Fitting a minibinder to a charged site on arsenate reductase

This site on bacterial arsenate reductase poses a problem of mixed chemistry. One part is crowded with arginines and lysines, while the neighbouring helices present amide, acidic and small hydrophobic groups. A binder has to replace the water around these polar groups with suitable partners, using a 68-residue helical scaffold. All structures and binding effects described here come from computation, and none has been measured.

The target sequence is: MAVTLWHNPRCSKSRQTLALLQDRGIAVTVRDYQKQPPSMIELQDVLRKLGQPASTLLRWKDSDLPKNASENDILAALAANPKLIERPAVITDTAARIGRPPEAVLEIV

The starting binder is: DYYYYYYLYFYLNLYYYLYLLLNGDDNIEVDDEDDAFYARLAREVLRDGREGYRRAYYRYYERWRRHR

Here is the predicted structure of the unmutated complex.
């Protein structure tokens, strides 16, 4: 099973999630998503795997989007500025979870 | 178990910031409440040694208790 972590080493939740996965013996591909931004297609794929609205992937406190922004507006913002993407995200072939708390990712691995 | 992760997260995050500060890395722009907290703990340890460490551990215990 392929497991990818969208990682920000400056984020404690991201560090904790990586450590948790490694402690469980799970092989993890670490993606520095701010240096290698996800494409629109990758973002749409992650949102489908999350099964949640795009608002769940948006860091609202860093965004200037209005609360009633459309799904397309949020998606475009995430694609244009990877700093707006909530981290960590753990993605498998079939599912995704945000590691807040880190233990939530254990649901899919 | 909970004891293992309690210590793992404390050491993981405290040593991350101790490493940055000791190597003179000025890129300590924290944009998350938890990371601001860990950075503050690391600075106290560097400033006050053993006493700083005791306070950091106590503050971590209180934060862990509130966020269980």
């Amino acid at each position: 099973m392929a497991v990818t972590l969208w990682h920000n080493p400056r984020c404690s939740k991201s560090r904790q999630t990586l450590a948790l996965l490694q402690d469980r013996g799970i092989a993890v591909t670490v993606r520095d998503y701010q240096k290698q931004p996800p494409s629109m297609i990758e973002l749409q794929d992650v949102l489908r795997k999350l099964g949640q609205p795009a608002s769940t992937l948006l860091r609202w406190k860093d965004s200037d989007l209005p609360k009633n922004a459309s799904e397309n507006d949020i998606l475009a913002a995430l694609a244009a500025n990877p700093k707006l993407i909530e981290r960590p995200a753990v993605i498998t072939d079939t599912a995704a979870r945000i590691g807040r708390p880190p233990e939530a990712v254990l649901e899919i691995v | 178990d909970y004891y293992y992760y309690y210590y793992l997260y404390f050491y993981l995050n405290l040593y991350y910031y101790l490493y940055l500060l000791l190597n003179g890395d000025d890129n300590i722009e924290v944009d998350d409440e938890d990371d601001a907290f860990y950075a503050r703990l690391a600075r106290e340890v560097l400033r006050d040694g053993r006493e700083g460490y005791r306070r950091a551990y106590y503050r971590y215990y209180e934060r862990w208790r509130r966020h269980r």

The binder approaches with its first helix, the following loop and the start of its second helix. Each mutant is compared with the reference, the best design so far, which is initially the starting binder. Substitutions are always in the binder.

Changing aspartate 32 to histidine, in the loop, is expected to reduce affinity sharply. The aspartate forms a salt bridge with target Arg100, whereas the mutant cannot be placed on the target with confidence. A mostly neutral ring is probably a poor replacement for a carboxylate in such positive surroundings.

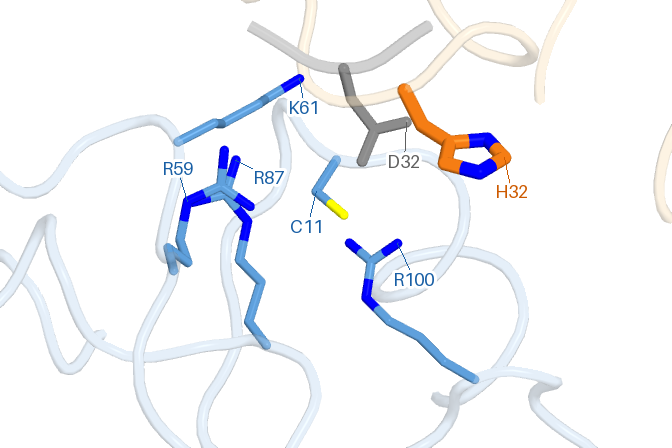
Aspartate 32 to histidine near target Arg59, Lys61, Arg87 and Arg100, with the old side chain gray, the new one orange and target residues blue. Throughout, dashed lines are the polar contacts of just the one model drawn; the text counts only contacts that most of the models share.

Tyrosine 9 to phenylalanine, in the first helix, comes out level in the prediction. The ring still rests against target Gln16, but the hydrogen bond to target Glu103 goes with the hydroxyl. That bond seems to be worth little, perhaps because water serves both partners equally well.

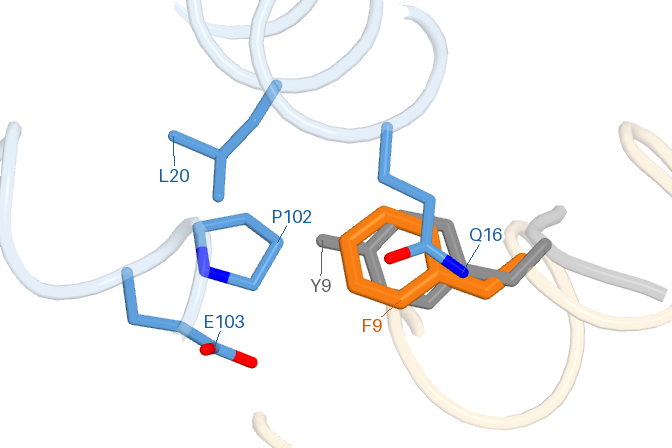
Tyrosine 9 to phenylalanine, with target Gln16, Leu20, Pro102 and Glu103.

The loop mutant aspartate 31 to serine is about as likely to bind as the reference, by the model. The aspartate pairs with target Arg87 but also lies near the like charge of target Asp62. Serine hydrogen-bonds to Arg87 instead, and the backbone hydrogen bond moves from target Arg59 to Lys61. Binder Asp32 gains salt bridges to all of these basic residues, which may offset the lost charge.

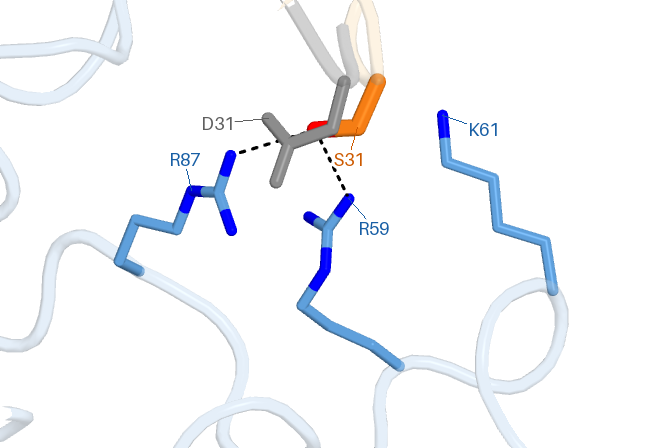
Aspartate 31 to serine, with target Arg59, Lys61 and Arg87.

With tyrosine 38 to tryptophan, in the second helix, predicted affinity is essentially unchanged. Tyrosine lies against target Ser12, which the larger ring only grazes, and binder Asp32 acquires the same extra salt bridges. The added bulk brings no evident benefit.

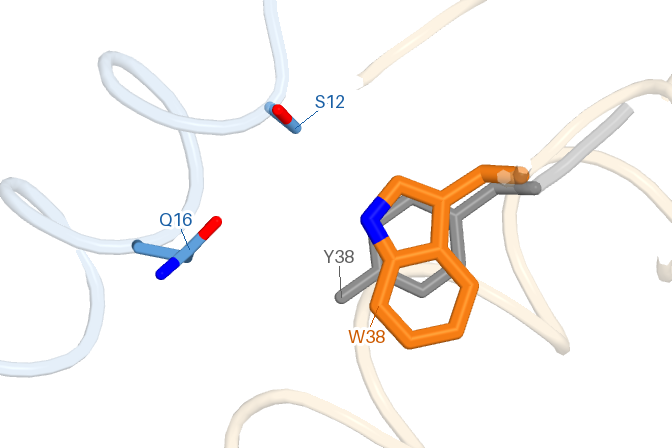
Tyrosine 38 to tryptophan, with target Ser12 and Gln16.

Leucine 12 to tyrosine gives a far poorer predicted binder. From the first helix, leucine nestles against target Arg15 and Gln16; with tyrosine, no reliable complex emerges. The likely difficulty is fitting a long, rigid ring into a space suited to a compact aliphatic group.

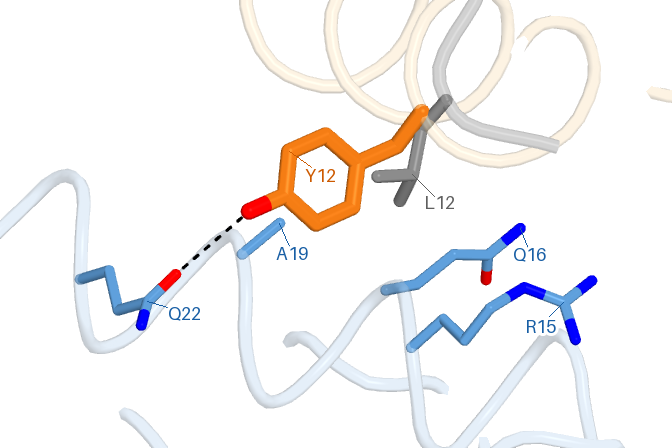
Leucine 12 to tyrosine, with target Arg15, Gln16, Ala19 and Gln22.

Arginine 63 to tryptophan, in the third helix, comes out ahead in the prediction and becomes the reference. Neither side chain makes lasting contact with the target. Binder Asp32 gains salt bridges to target Arg59, Lys61 and Arg87, and binder Tyr5 loses its hydrogen bond to target Arg24. Those same bridges appeared in mutants that did not improve, so the contacts leave the gain unexplained. An effect on the binder's own fold is possible.

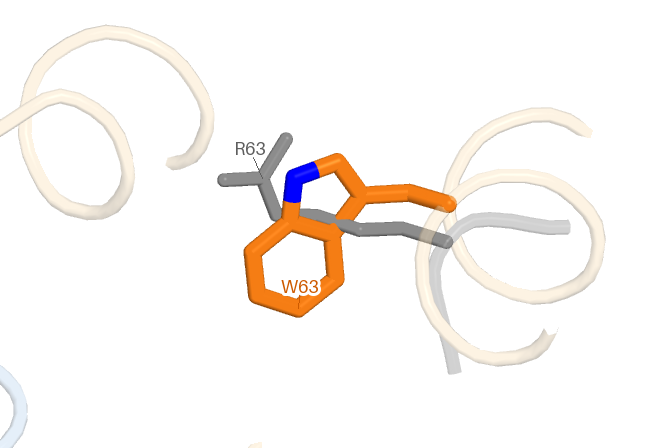
Arginine 63 to tryptophan, with no target residue near enough to be drawn.

On this Trp63 background, aspartate 34 to glutamate is much less likely to bind, by the model. At the start of the second helix, glutamate keeps the salt bridge to target Lys13 and adds contacts with target Ser12 and Gln16. Binder Tyr5 and Tyr9 also gain contacts, but binder Asp32 loses its bridges to target Arg59, Lys61 and Arg87. The extra methylene may nudge the loop out of position, so preserving charge is not enough.

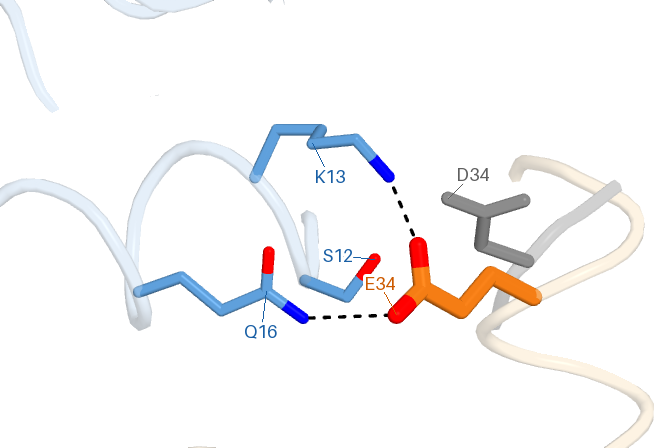
Aspartate 34 to glutamate, with target Ser12, Lys13 and Gln16.

Next door, aspartate 35 to asparagine falls far behind in the prediction. The aspartate sits against target Cys11 and Ser12, hydrogen-bonds to the serine's backbone and hydroxyl, and pairs with target Arg15. The mutant has no dependable binding mode. Since the shape is nearly the same, the loss probably reflects the missing charge and the exchange of an acceptor oxygen for a donor nitrogen.

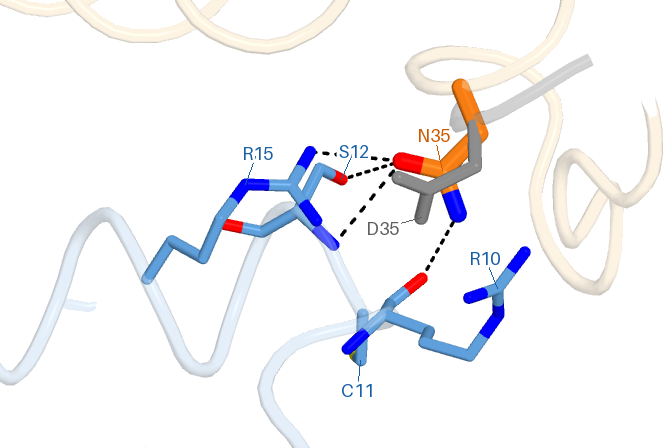
Aspartate 35 to asparagine, with target Arg10, Cys11, Ser12 and Arg15.

Asparagine 13 to serine, in the first helix, is expected to reduce affinity. The amide's hydrogen bond to target Arg15 gives way to one between serine and target Gln16. Binder Tyr38 also bonds to Gln16, and binder Tyr9 meets target Pro102, but these additions apparently do not replace a well-placed partner for the arginine.

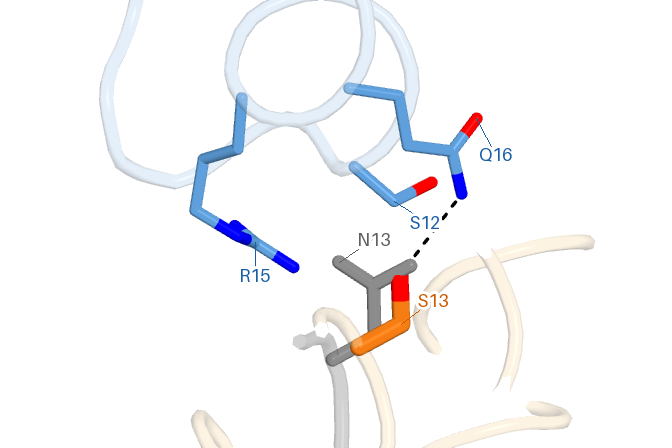
Asparagine 13 to serine, with target Ser12, Arg15 and Gln16.

One turn along, tyrosine 17 to phenylalanine is a much poorer predicted binder. Tyrosine merely brushes target Arg10 and Arg15, and phenylalanine brushes only the latter. Elsewhere, binder Asp31 gains a hydrogen bond to target Asn8, but binder Asp32 loses its bridge to target Arg87 and binder Asp35 a hydrogen bond to target Ser12. The hydroxyl may help organize the acidic segment, though its direct contacts hardly account for so large an effect.

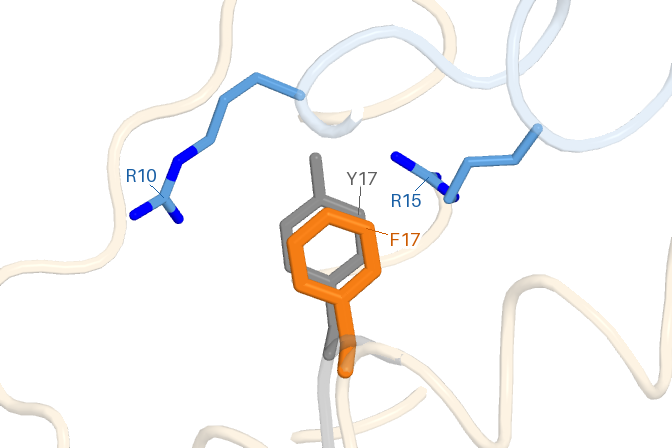
Tyrosine 17 to phenylalanine, with target Arg10 and Arg15.

Tyrosine 38 to isoleucine comes out behind in the prediction. Packing against target Ser12 dwindles and binder Leu12 loses touch with target Gln16, despite new contacts from binder Tyr5, Leu8 and Glu29. Tryptophan also made little contact with Ser12 and was tolerated, so the difference may lie in having an aromatic ring, or in isoleucine's branched shape fitting this helix poorly.

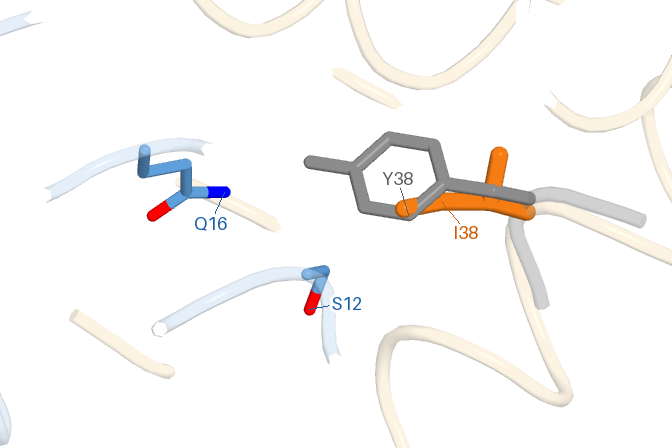
Tyrosine 38 to isoleucine, with target Ser12 and Gln16.

For aspartate 34 to valine, the expected reduction in affinity is large. Valine cannot form the salt bridge to target Lys13, and the model finds no convincing placement. Taken with the glutamate result, this suggests that the position needs both the charge and the short reach of aspartate.

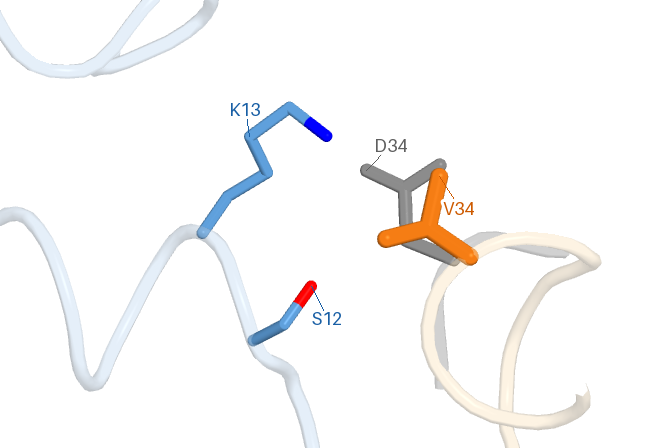
Aspartate 34 to valine, with target Ser12 and Lys13.

Aspartate 31 to glutamate is more likely to bind, by the model, and is carried forward alongside Trp63. It keeps the salt bridge to target Arg87 and the backbone hydrogen bond to target Lys61, and adds a hydrogen bond to target Asn8. Binder Asp32 lets go of target Arg100, and binder Tyr5 of target Glu103. Since serine was tolerated here, charge alone seems less important than the reach that lets glutamate engage Asn8 and Arg87 together.

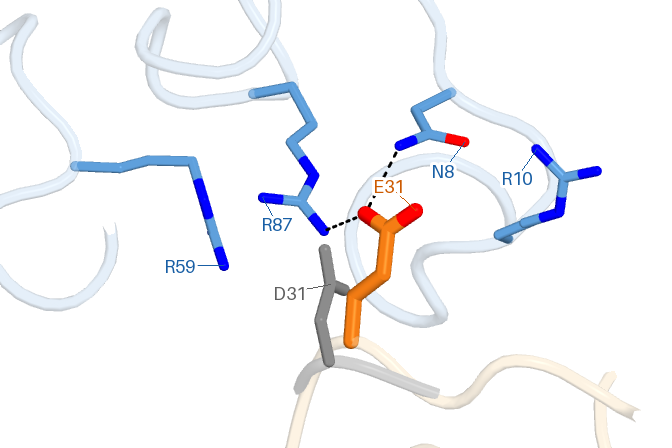
Aspartate 31 to glutamate, with target Asn8, Arg10, Arg59 and Arg87.

Leucine 8 to arginine is expected to enhance affinity further, and joins Glu31 and Trp63 in the reference. Leucine scarcely reaches target Ala19, whereas arginine extends from the first helix to form a salt bridge with target Asp23. Binder Tyr4 and Tyr9 now pack against target Leu20, and binder Tyr5 returns to target Glu103. The new ion pair plausibly seats this end of the helix more closely.

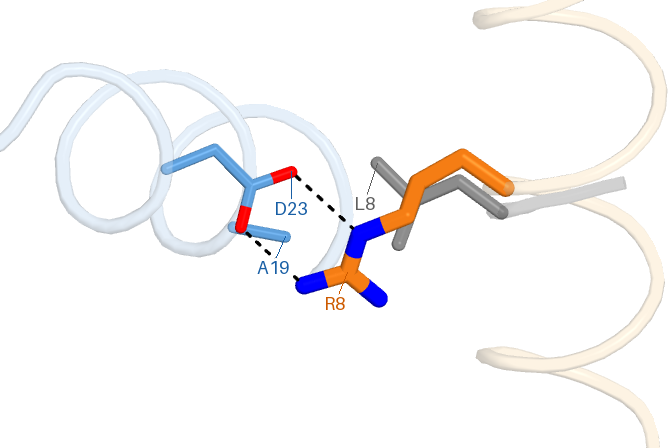
Leucine 8 to arginine, with target Ala19 and Asp23.

Tyrosine 4 to histidine yields a poorer predicted binder. Near the start of the first helix, tyrosine covers target Leu20 and Asp23 and hydrogen-bonds to the latter, while histidine makes only a glancing contact with Asp23. Binder Tyr9 also loses its packing on target Leu20 and Pro102, suggesting that the larger ring supports its aromatic neighbours.

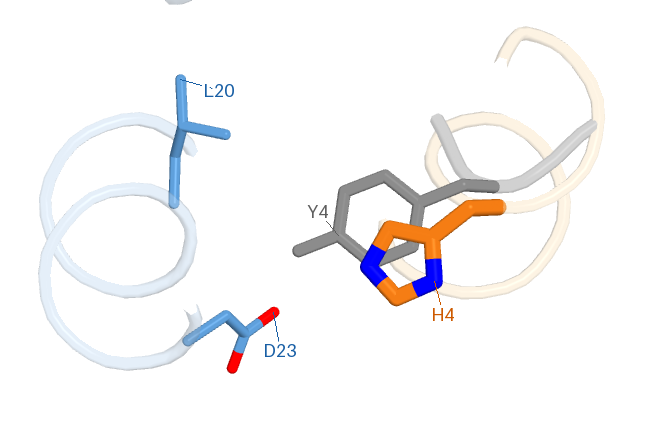
Tyrosine 4 to histidine, with target Leu20 and Asp23.

Asparagine 13 to tyrosine is far less likely to bind, by the model. Where asparagine hydrogen-bonds to target Arg15, the ring leaves the complex without a trustworthy arrangement. With serine apparently too short and tyrosine probably too bulky, the position seems to suit a medium-sized polar group.

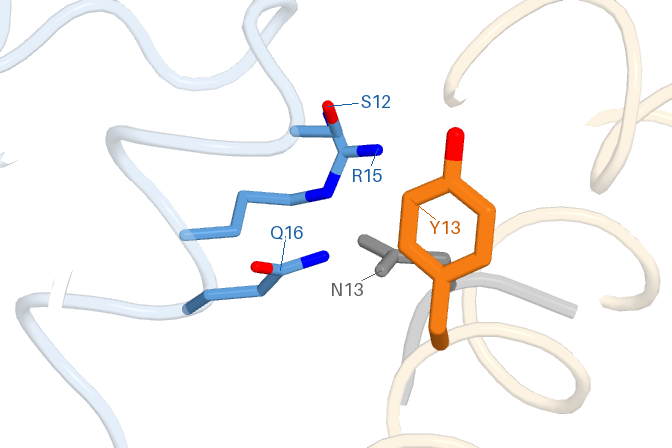
Asparagine 13 to tyrosine, with target Ser12, Arg15 and Gln16.

The best design overall combines arginine 63 to tryptophan, aspartate 31 to glutamate and leucine 8 to arginine. It comes out far ahead of the starting binder in the prediction, with a confidently modelled interface.

Its sequence is: DYYYYYYRYFYLNLYYYLYLLLNGDDNIEVEDEDDAFYARLAREVLRDGREGYRRAYYRYYEWWRRHR

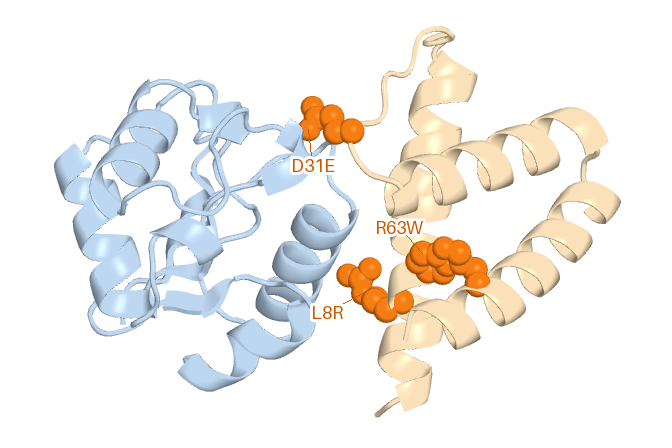
The final complex, with the target pale blue, the binder pale orange and the side chains that differ from the start as orange spheres.

The predictions favor a binder that presents precisely spaced carboxylates to the basic part of this site. Binder Glu31 reaches target Asn8, Arg10 and Arg87; binder Asp32 pairs with target Arg59, Lys61 and Arg87; binder Asp34 meets target Lys13; and binder Asp35 engages target Ser12 and Arg15. Extra length is favored at position 31 and disfavored at 34.

Along the first helix, they favor aromatic side chains at binder positions 4, 5 and 9 over target Leu20, an arginine at 8 facing target Asp23, and a compact leucine and asparagine at 12 and 13 beside target Arg15. Binder Tyr16 also lies against Arg15 and bonds to the backbone of target Pro9, though it was never varied. The hydroxyl of binder Tyr17, an aromatic ring at 38 and tryptophan at 63 are preferred for less clear reasons. The changes to avoid, by the model, are removing the charge at 32, 34 or 35, putting bulky rings at 12 or 13, and shortening the side chains at 4 or 13.